Engineering a Minibinder for a BLUF Domain Protein

The target is a BLUF domain-containing protein from Burkholderiales. Its site combines strands, a neighboring helix and several loops, with hydrophobic side chains lying alongside charged ones.

Target sequence: MSDQHPLEAIVYVSASVQPMGDGRLEALLVEARRLNLESGVTGALIYSDGVFMQYFEGEPGPMAQTYERIRKSRQHSRLVELMNEPIGAREFPDWHMALAQPSQSELLAISTANWVVEGARSRARASARSQGSGGLTLLRDFWRRRGSTG

Starting minibinder, 73 residues: MRRRRIAEIVHIFLEALLGKAESADLTPRERRSYLRRARRRARELRRLTGHPDEEVRELFRRFRRVIEAHRRR

Folding the sequences together gives this model.
Amino acid sequence: MSDQHPLEAIVYVSASVQPMGDGRLEALLVEARRLNLESGVTGALIYSDGVFMQYFEGEPGPMAQTYERIRKSRQHSRLVELMNEPIGAREFPDWHMALAQPSQSELLAISTANWVVEGARSRARASARSQGSGGLTLLRDFWRRRGSTG
Amino acid sequence: MRRRRIAEIVHIFLEALLGKAESADLTPRERRSYLRRARRRARELRRLTGHPDEEVRELFRRFRRVIEAHRRR
């Protein structure tokens, strides 16, 4: 929407310490959505068989606070950052935390896609095909299908 | 994506599968399924790391312990 405020986006994948059955994931979502609303953070969370993947975006201050909370959370035993970059516009402006639970094969494919935006040399090709990394494109497509467009 | 980054991600998936396989109250079928997938991730990680560092070696030791614990009675 507006580009008057700087925005950042972060993507990570992590191993869950505890199984997320029997309402634990729902409870995590309720709390995350509340905090994200308060901080102006938007994004999506994907969980499959012990693996978390999250894309989140917002202004630098709130993003730093949110990421520190995530890094310190006892929910993860290991976290790998896939993307941490400025962005021009939000990808999920209406979502304080969307949730999807795909197969691990789907999550692995998304996680191992190219999350780094190519350098200046490949800018023309990126513009012709995509407005960002291949990973972000896969996430966006996955989310739209998961969001029940029909 | 670089081979190193992919190895870090596969590390995450193997670790998660081992955590699932170690969970209480799994049926034998469920545990076997997690262990089968863990074996696949372990093979992938071996191909990706060439010379595993200490963290990866520790993960493979855990993998072997989990496999052994659930094949023996």

The binder's first helix supplies most of the starting interface, while its second and third helices reach target Asp49 and Arg78, respectively. Residues below belong to the binder unless identified as the target's. All structures and effects on binding come from computational prediction, not from experiment. Each variant is built on and compared with the parent, the best design so far.

1. Engineered into the starting design, Ile9 to Asn and Leu17 to Ser loosen predicted binding. Ile9 lies against target Leu82, Ser111 and Thr112, whereas Asn9 hydrogen bonds to the target's Ser111 backbone but leaves its Leu82. Ser17 gives up contact with target Gln104. Lost nonpolar contact at either position may be responsible, and the parent stays.

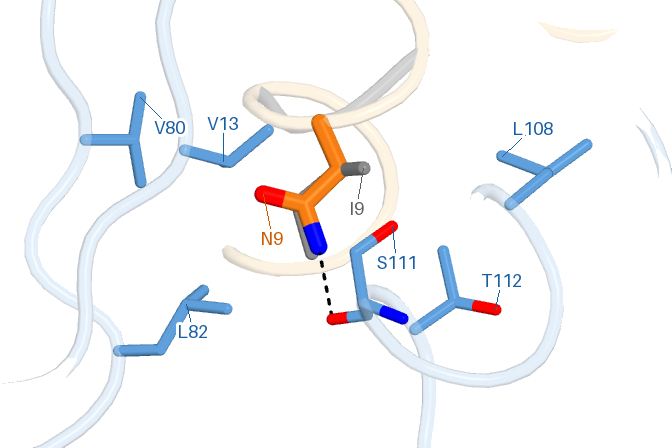
Ile9 to Asn, with the old side chain gray, the new one orange and target residues, including Leu82, Ser111 and Thr112, blue. Here and below, any dashes link polar atoms that lie close in one sampled model; some don't hold up in repeat predictions, and the text doesn't count them.

2. What Arg5 to Lys, Phe13 to Tyr and Leu17 to Asn do to predicted binding is improve it. Tyr13 keeps the ring's contacts with target Val51, Gln104, Leu107 and Leu108, and adds hydrogen bonds to the target's Ser111 and its Leu107 and Leu108 backbone. Asn17 hydrogen bonds to target Gln104, and Lys5 to the backbone of target Glu81. Any of these bonds could contribute, and all three replacements are carried forward.

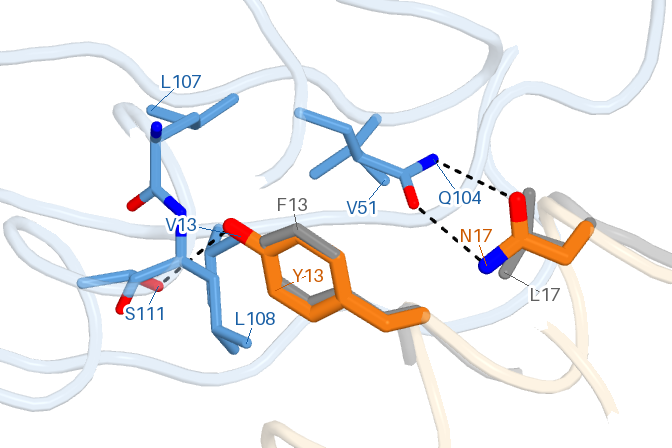
Phe13 to Tyr and Leu17 to Asn, with target Gln104, Leu107, Leu108 and Ser111.

3. Ile12 to Leu with Tyr34 to Arg gives a large loss in predicted affinity. Ile12 nestles among target Val13, Ser14, Ala15, Val51, Arg78 and Val80, and the differently branched leucine misses the last of these. In the second helix, Arg34 loses tyrosine's hydrogen bond and packing with target Asp49, despite its complementary charge.

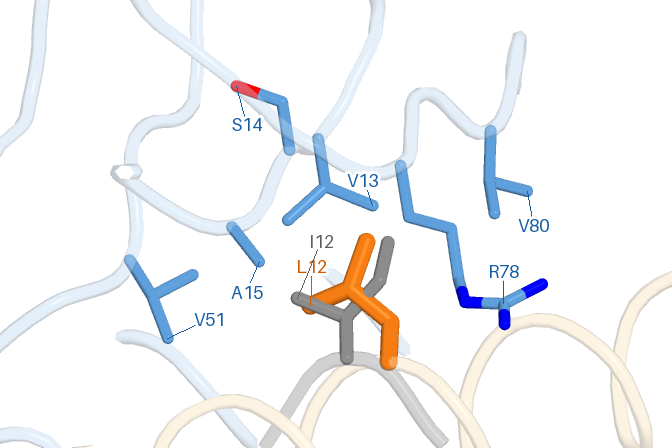
Ile12 to Leu among target Val13, Ala15, Val51 and Val80.

4. Introduced into the parent, Arg2 to Ala and Ile12 to His weaken modelled binding. The binder adopts a different pose, with His12 at target Thr112 and the previously free position 2 against target Ala15 and Gly50. A polar ring probably suits the isoleucine's largely nonpolar niche poorly.

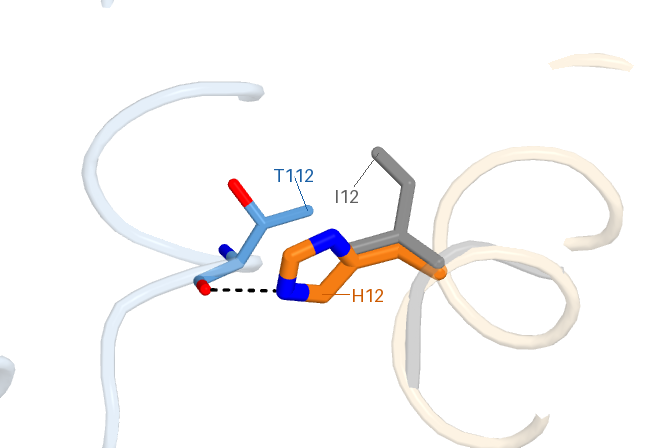
Ile12 to His near target Thr112, with the old binder laid onto the new pose.

5. The effect of Arg2 to Leu, Tyr13 to Val and Ala16 to Asn is to reduce predicted binding. Binder Val13 loses tyrosine's hydrogen bonds and no longer reaches target Val51 or Leu107, suggesting that it is too short. Asn16 meets target Val51 instead of target Gly50, and Leu2 finds no lasting partner.

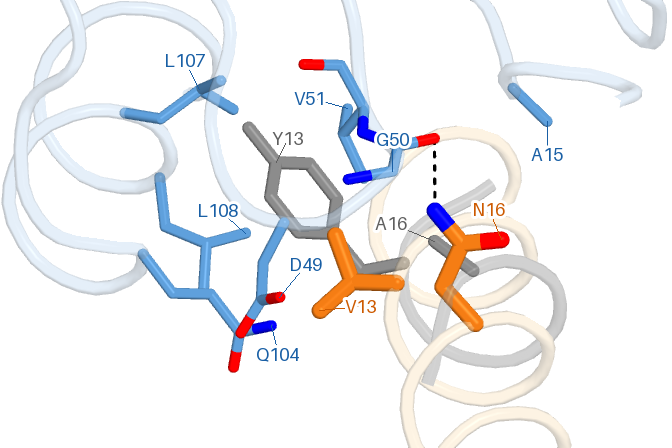
Tyr13 to Val and Ala16 to Asn, with target Gly50, Val51 and Leu108.

6. Glu8 to Arg, Tyr13 to Phe and Tyr34 to Arg bring a large drop in computed affinity. Arg8 gains a hydrogen bond to the backbone of target Leu79, but Phe13 lacks the hydroxyl that bonds to the target helix, and Arg34 again leaves target Asp49. The hydrogen bonds from His11 to target Arg78 and Glu15 to target Ser77 also disappear. Together, the losses seem to outweigh the new contacts.

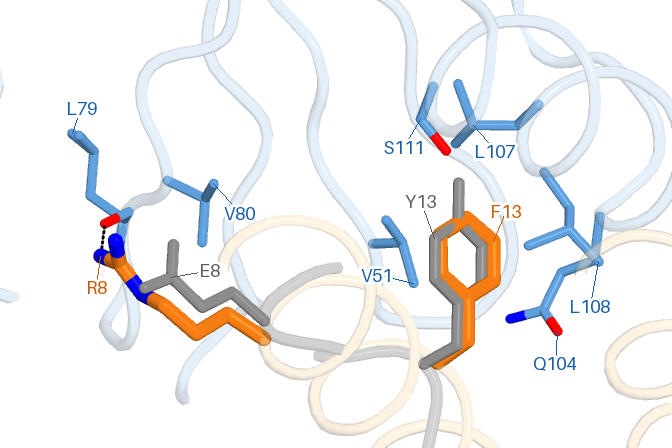
Tyr13 to Phe and Glu8 to Arg, with target Leu79, Val80, Leu108 and Ser111.

7. Built into the parent, His11 to Asp and Ile12 to Gln greatly loosen predicted binding. Both original residues touch target Arg78, but the variant cannot be placed reliably, so its contacts are unknown. Burying a polar amide at position 12 is one plausible cost.

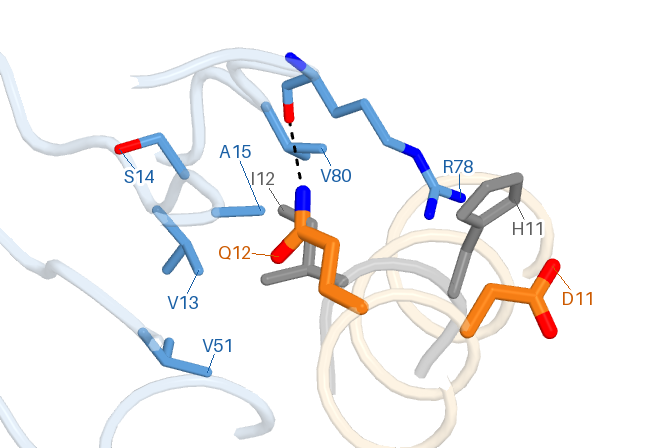
Ile12 to Gln and His11 to Asp, with target Val13, Arg78 and Val80.

8. What Lys5 to Arg and Tyr13 to His do to modelled binding is reduce it. Arg5 bonds to the target backbone at Leu82 instead of Glu81. His13 retains a hydrogen bond to target Ser111 but loses the backbone bonds and the contact with target Gln104, so the smaller, more polar ring may fill this space less well.

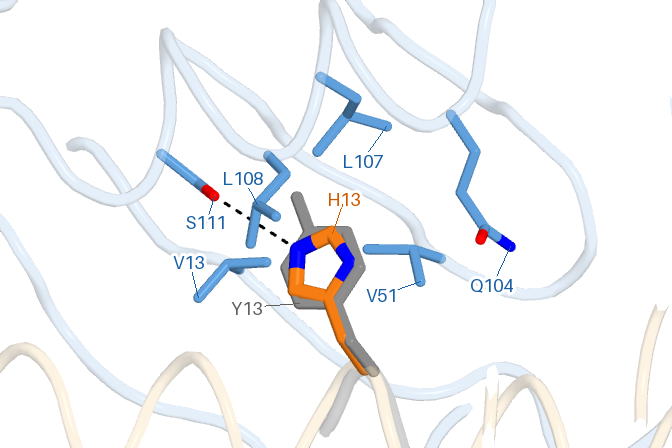
Tyr13 to His beside target Gln104, Leu107, Leu108 and Ser111.

9. His11 to Gln, Tyr13 to Leu and Glu55 to Asp produce a large loss in predicted affinity. Leu13 touches only target Val51 and Leu108. Gln11 merely grazes target Arg78, and the shorter Asp55 loses the salt bridge to that arginine. Two parts of the interface thus suffer at once.

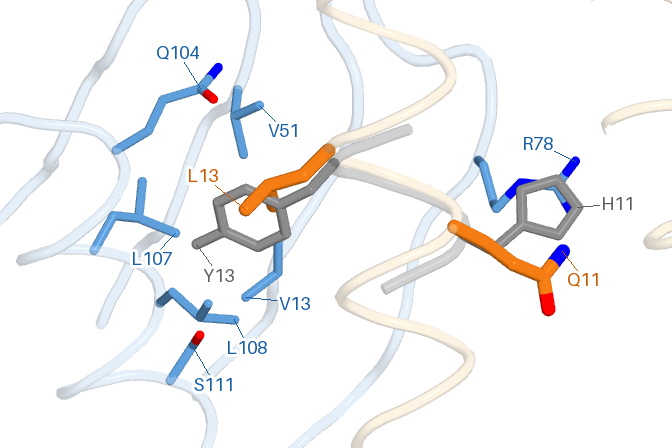
Tyr13 to Leu and His11 to Gln, with target Val51, Arg78 and Leu108.

10. Placed in the parent, Arg2 to Asn and Ile12 to His sharply weaken computed binding. Asn2 stays free. His12 hydrogen bonds to the backbone of target Arg78 but abandons target Val13, Val51 and Val80, apparently a poor exchange for hydrophobic packing.

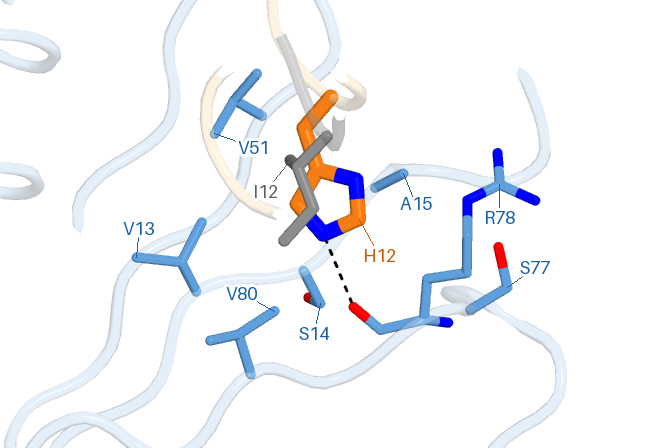
Ile12 to His among target Val13, Val51, Arg78 and Val80.

11. What Ile9 to Val, His11 to Tyr and Tyr13 to Phe do to predicted binding is essentially nothing, and the parent stays. Val9 still meets target Ser111 and Thr112, Tyr11 rests against target Arg78, and Phe13 keeps the ring contacts. The hydrogen bonds at positions 11 and 13 appear dispensable in this combination, although opposing effects could be cancelling.

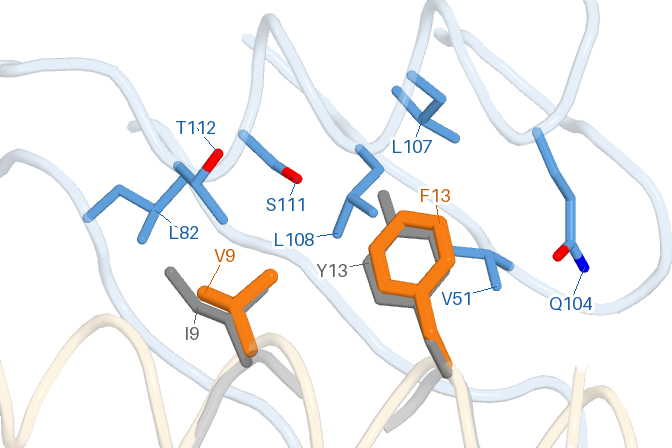
Tyr13 to Phe and Ile9 to Val, with target Leu82, Leu108, Ser111 and Thr112.

12. Ile12 to Val with Lys20 to Met yields a gain in predicted affinity. Valine preserves isoleucine's branching near the backbone and all its contacts except target Val51. Lys20 touches only target Asp49, whereas Met20 spreads across target Pro19, Asp49 and Gly50. Broader coverage of these loops may explain the gain, though neither replacement is tested alone. Both enter the parent.

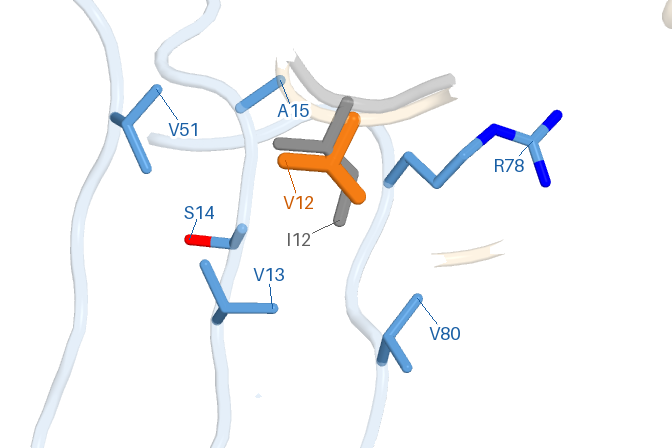
Ile12 to Val among target Val13, Ser14, Ala15, Val51 and Val80.

13. Engineered into this parent, Asn17 to Asp and Glu44 to Asp preserve predicted binding. Asp17 loses the hydrogen bond to target Gln104, but binder Arg37 forms one instead, perhaps compensating. Position 44 has no stable contact in either form. Neither replacement is kept.

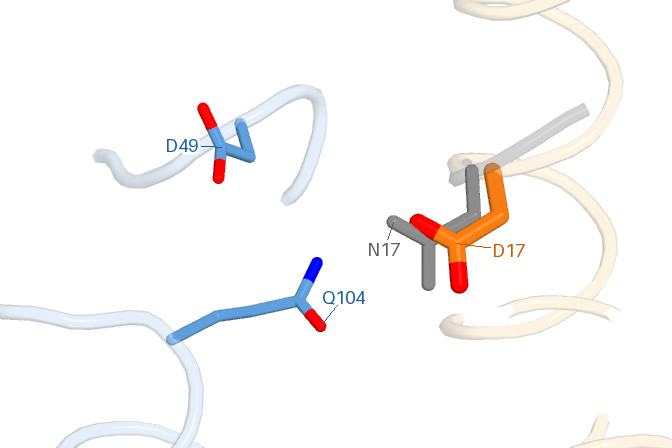
Asn17 to Asp near target Asp49 and Gln104.

14. The effect of Ala16 to Leu and Glu44 to Leu is to reduce modelled binding severely. No dependable pose emerges to explain it. In the parent, Ala16 sits close against target Ala15 and Gly50 while Glu44 is unengaged, so crowding at position 16 is a reasonable guess.

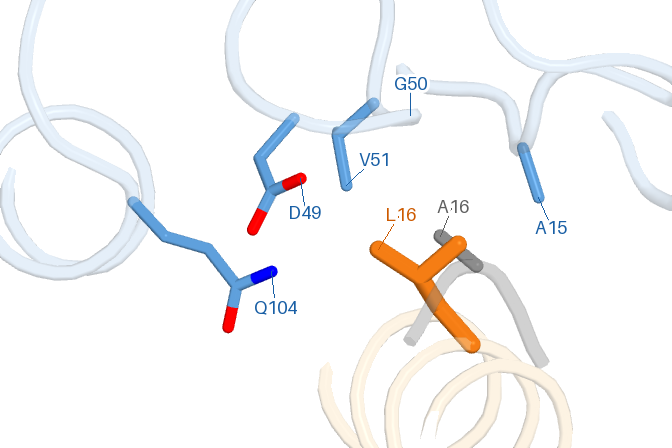
Ala16 to Leu beside target Ala15, Gly50 and Val51.

15. Ala16 to Phe with Asn17 to Gln gives a large loss in computed affinity. Phe16 covers target Ser16, Pro19, Asp49 and Gly50, while Met20 loses the last two, suggesting competition for space. Gln17 only brushes target Gln104, and Glu15 loses its hydrogen bond to target Ser77. One side chain can gain contacts while the interface as a whole deteriorates.

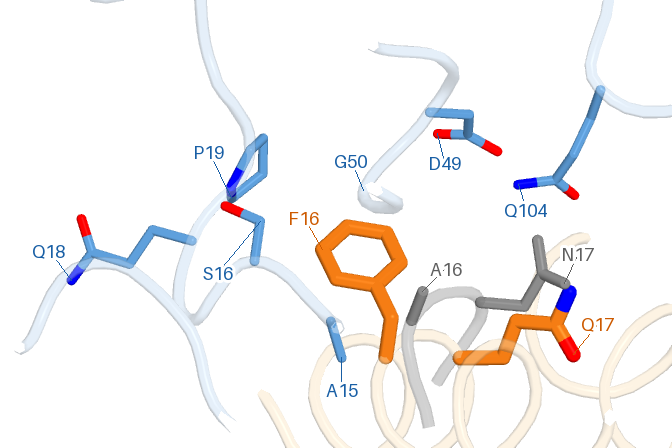
Ala16 to Phe and Asn17 to Gln, with target Pro19, Asp49, Gly50 and Gln104.

16. Introduced into the parent, His11 to Gln and Gly19 to Thr tighten predicted binding. Gln11 maintains a hydrogen bond to target Arg78, unlike in variant 9, where its neighbors differ. Thr19 reaches the target loop at Gln18, where glycine offers no side chain, and may also steady the binder helix. Their contributions cannot be separated, and both are carried forward.

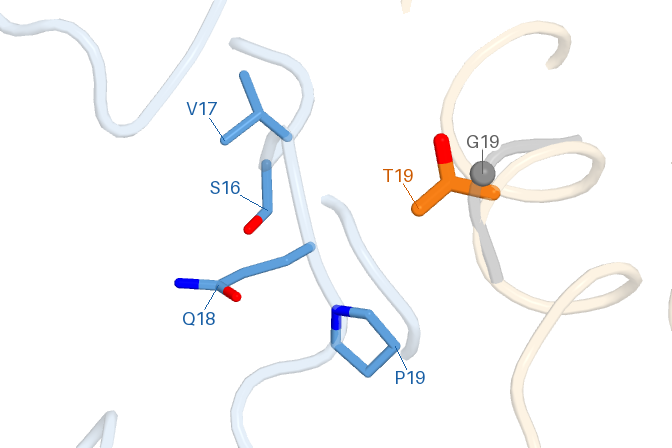
Gly19 to Thr beside target Ser16, Val17, Gln18 and Pro19.

17. What Ile9 to Gln and Tyr34 to Arg do to predicted binding is reduce it greatly. Gln9 hydrogen bonds to target Ser111, and this time Arg34 forms a salt bridge with target Asp49. However, Tyr13 loses its backbone bonds to target Leu107 and Leu108, so the new amide may disturb the neighboring ring.

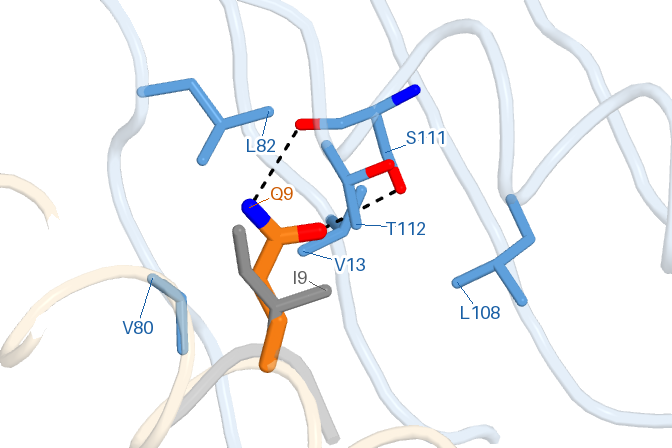
Ile9 to Gln among target Val13, Leu82, Ser111 and Thr112.

18. Ile9 to Asn with Tyr13 to Leu brings a large loss in modelled affinity. Asn9 bonds to target Ser111 but leaves target Leu82, and Leu13 again reaches only target Val51 and Leu108. Gln11 also loses its bond to target Arg78. Thinner packing on adjacent helical turns is a likely cause.

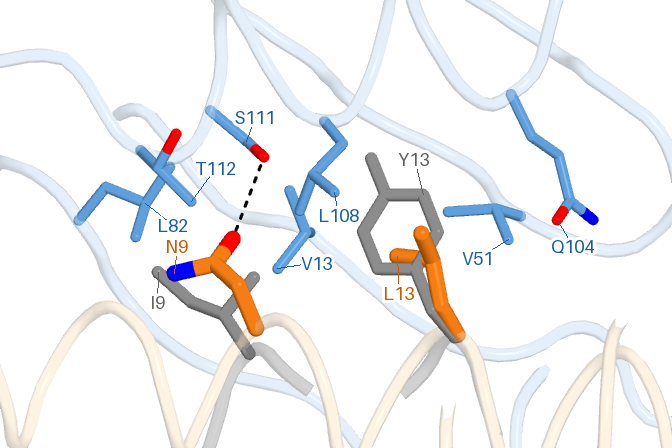
Tyr13 to Leu and Ile9 to Asn, with target Val51, Leu82, Leu108 and Ser111.

The best design is variant 16, which carries Lys5, Gln11, Val12, Tyr13, Asn17, Thr19 and Met20. It is predicted to bind far better than the starting design, and its interface is modelled with confidence.

Final sequence: MRRRKIAEIVQVYLEANLTMAESADLTPRERRSYLRRARRRARELRRLTGHPDEEVRELFRRFRRVIEAHRRR

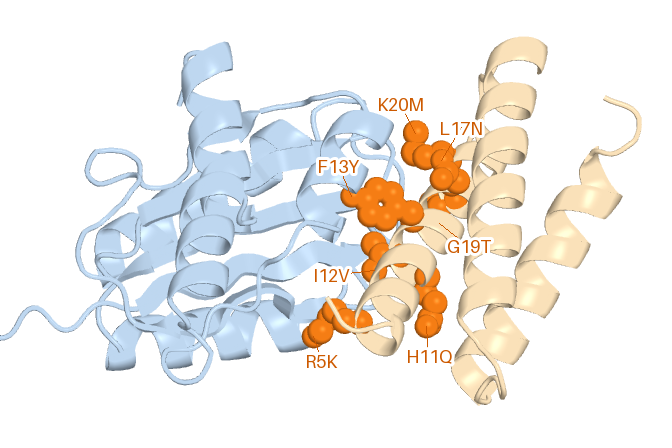
The final complex, with the target pale blue, the binder pale orange and side chains that differ from the start as orange spheres.

The predictions favor an interface carried by positions 9, 12, 13 and 16 of the binder's first helix, although each preference is inferred from combined replacements. Positions 9 and 12 suit isoleucine or valine against the target's helix and strands. Position 13 suits a large aromatic ring, with tyrosine adding hydrogen bonds to the target helix, and position 16 suits a small alanine against target Gly50. Around this core, the favored design places Thr19 and Met20 on the target loops, Asn17 at target Gln104, Gln11 and Glu15 at target Arg78, and Tyr34 and Arg37 at target Asp49. The predictions disfavor variants with polar residues at 9 or 12, smaller side chains than phenylalanine at 13, bulk at 16 or arginine at 34, even when these make new contacts of their own.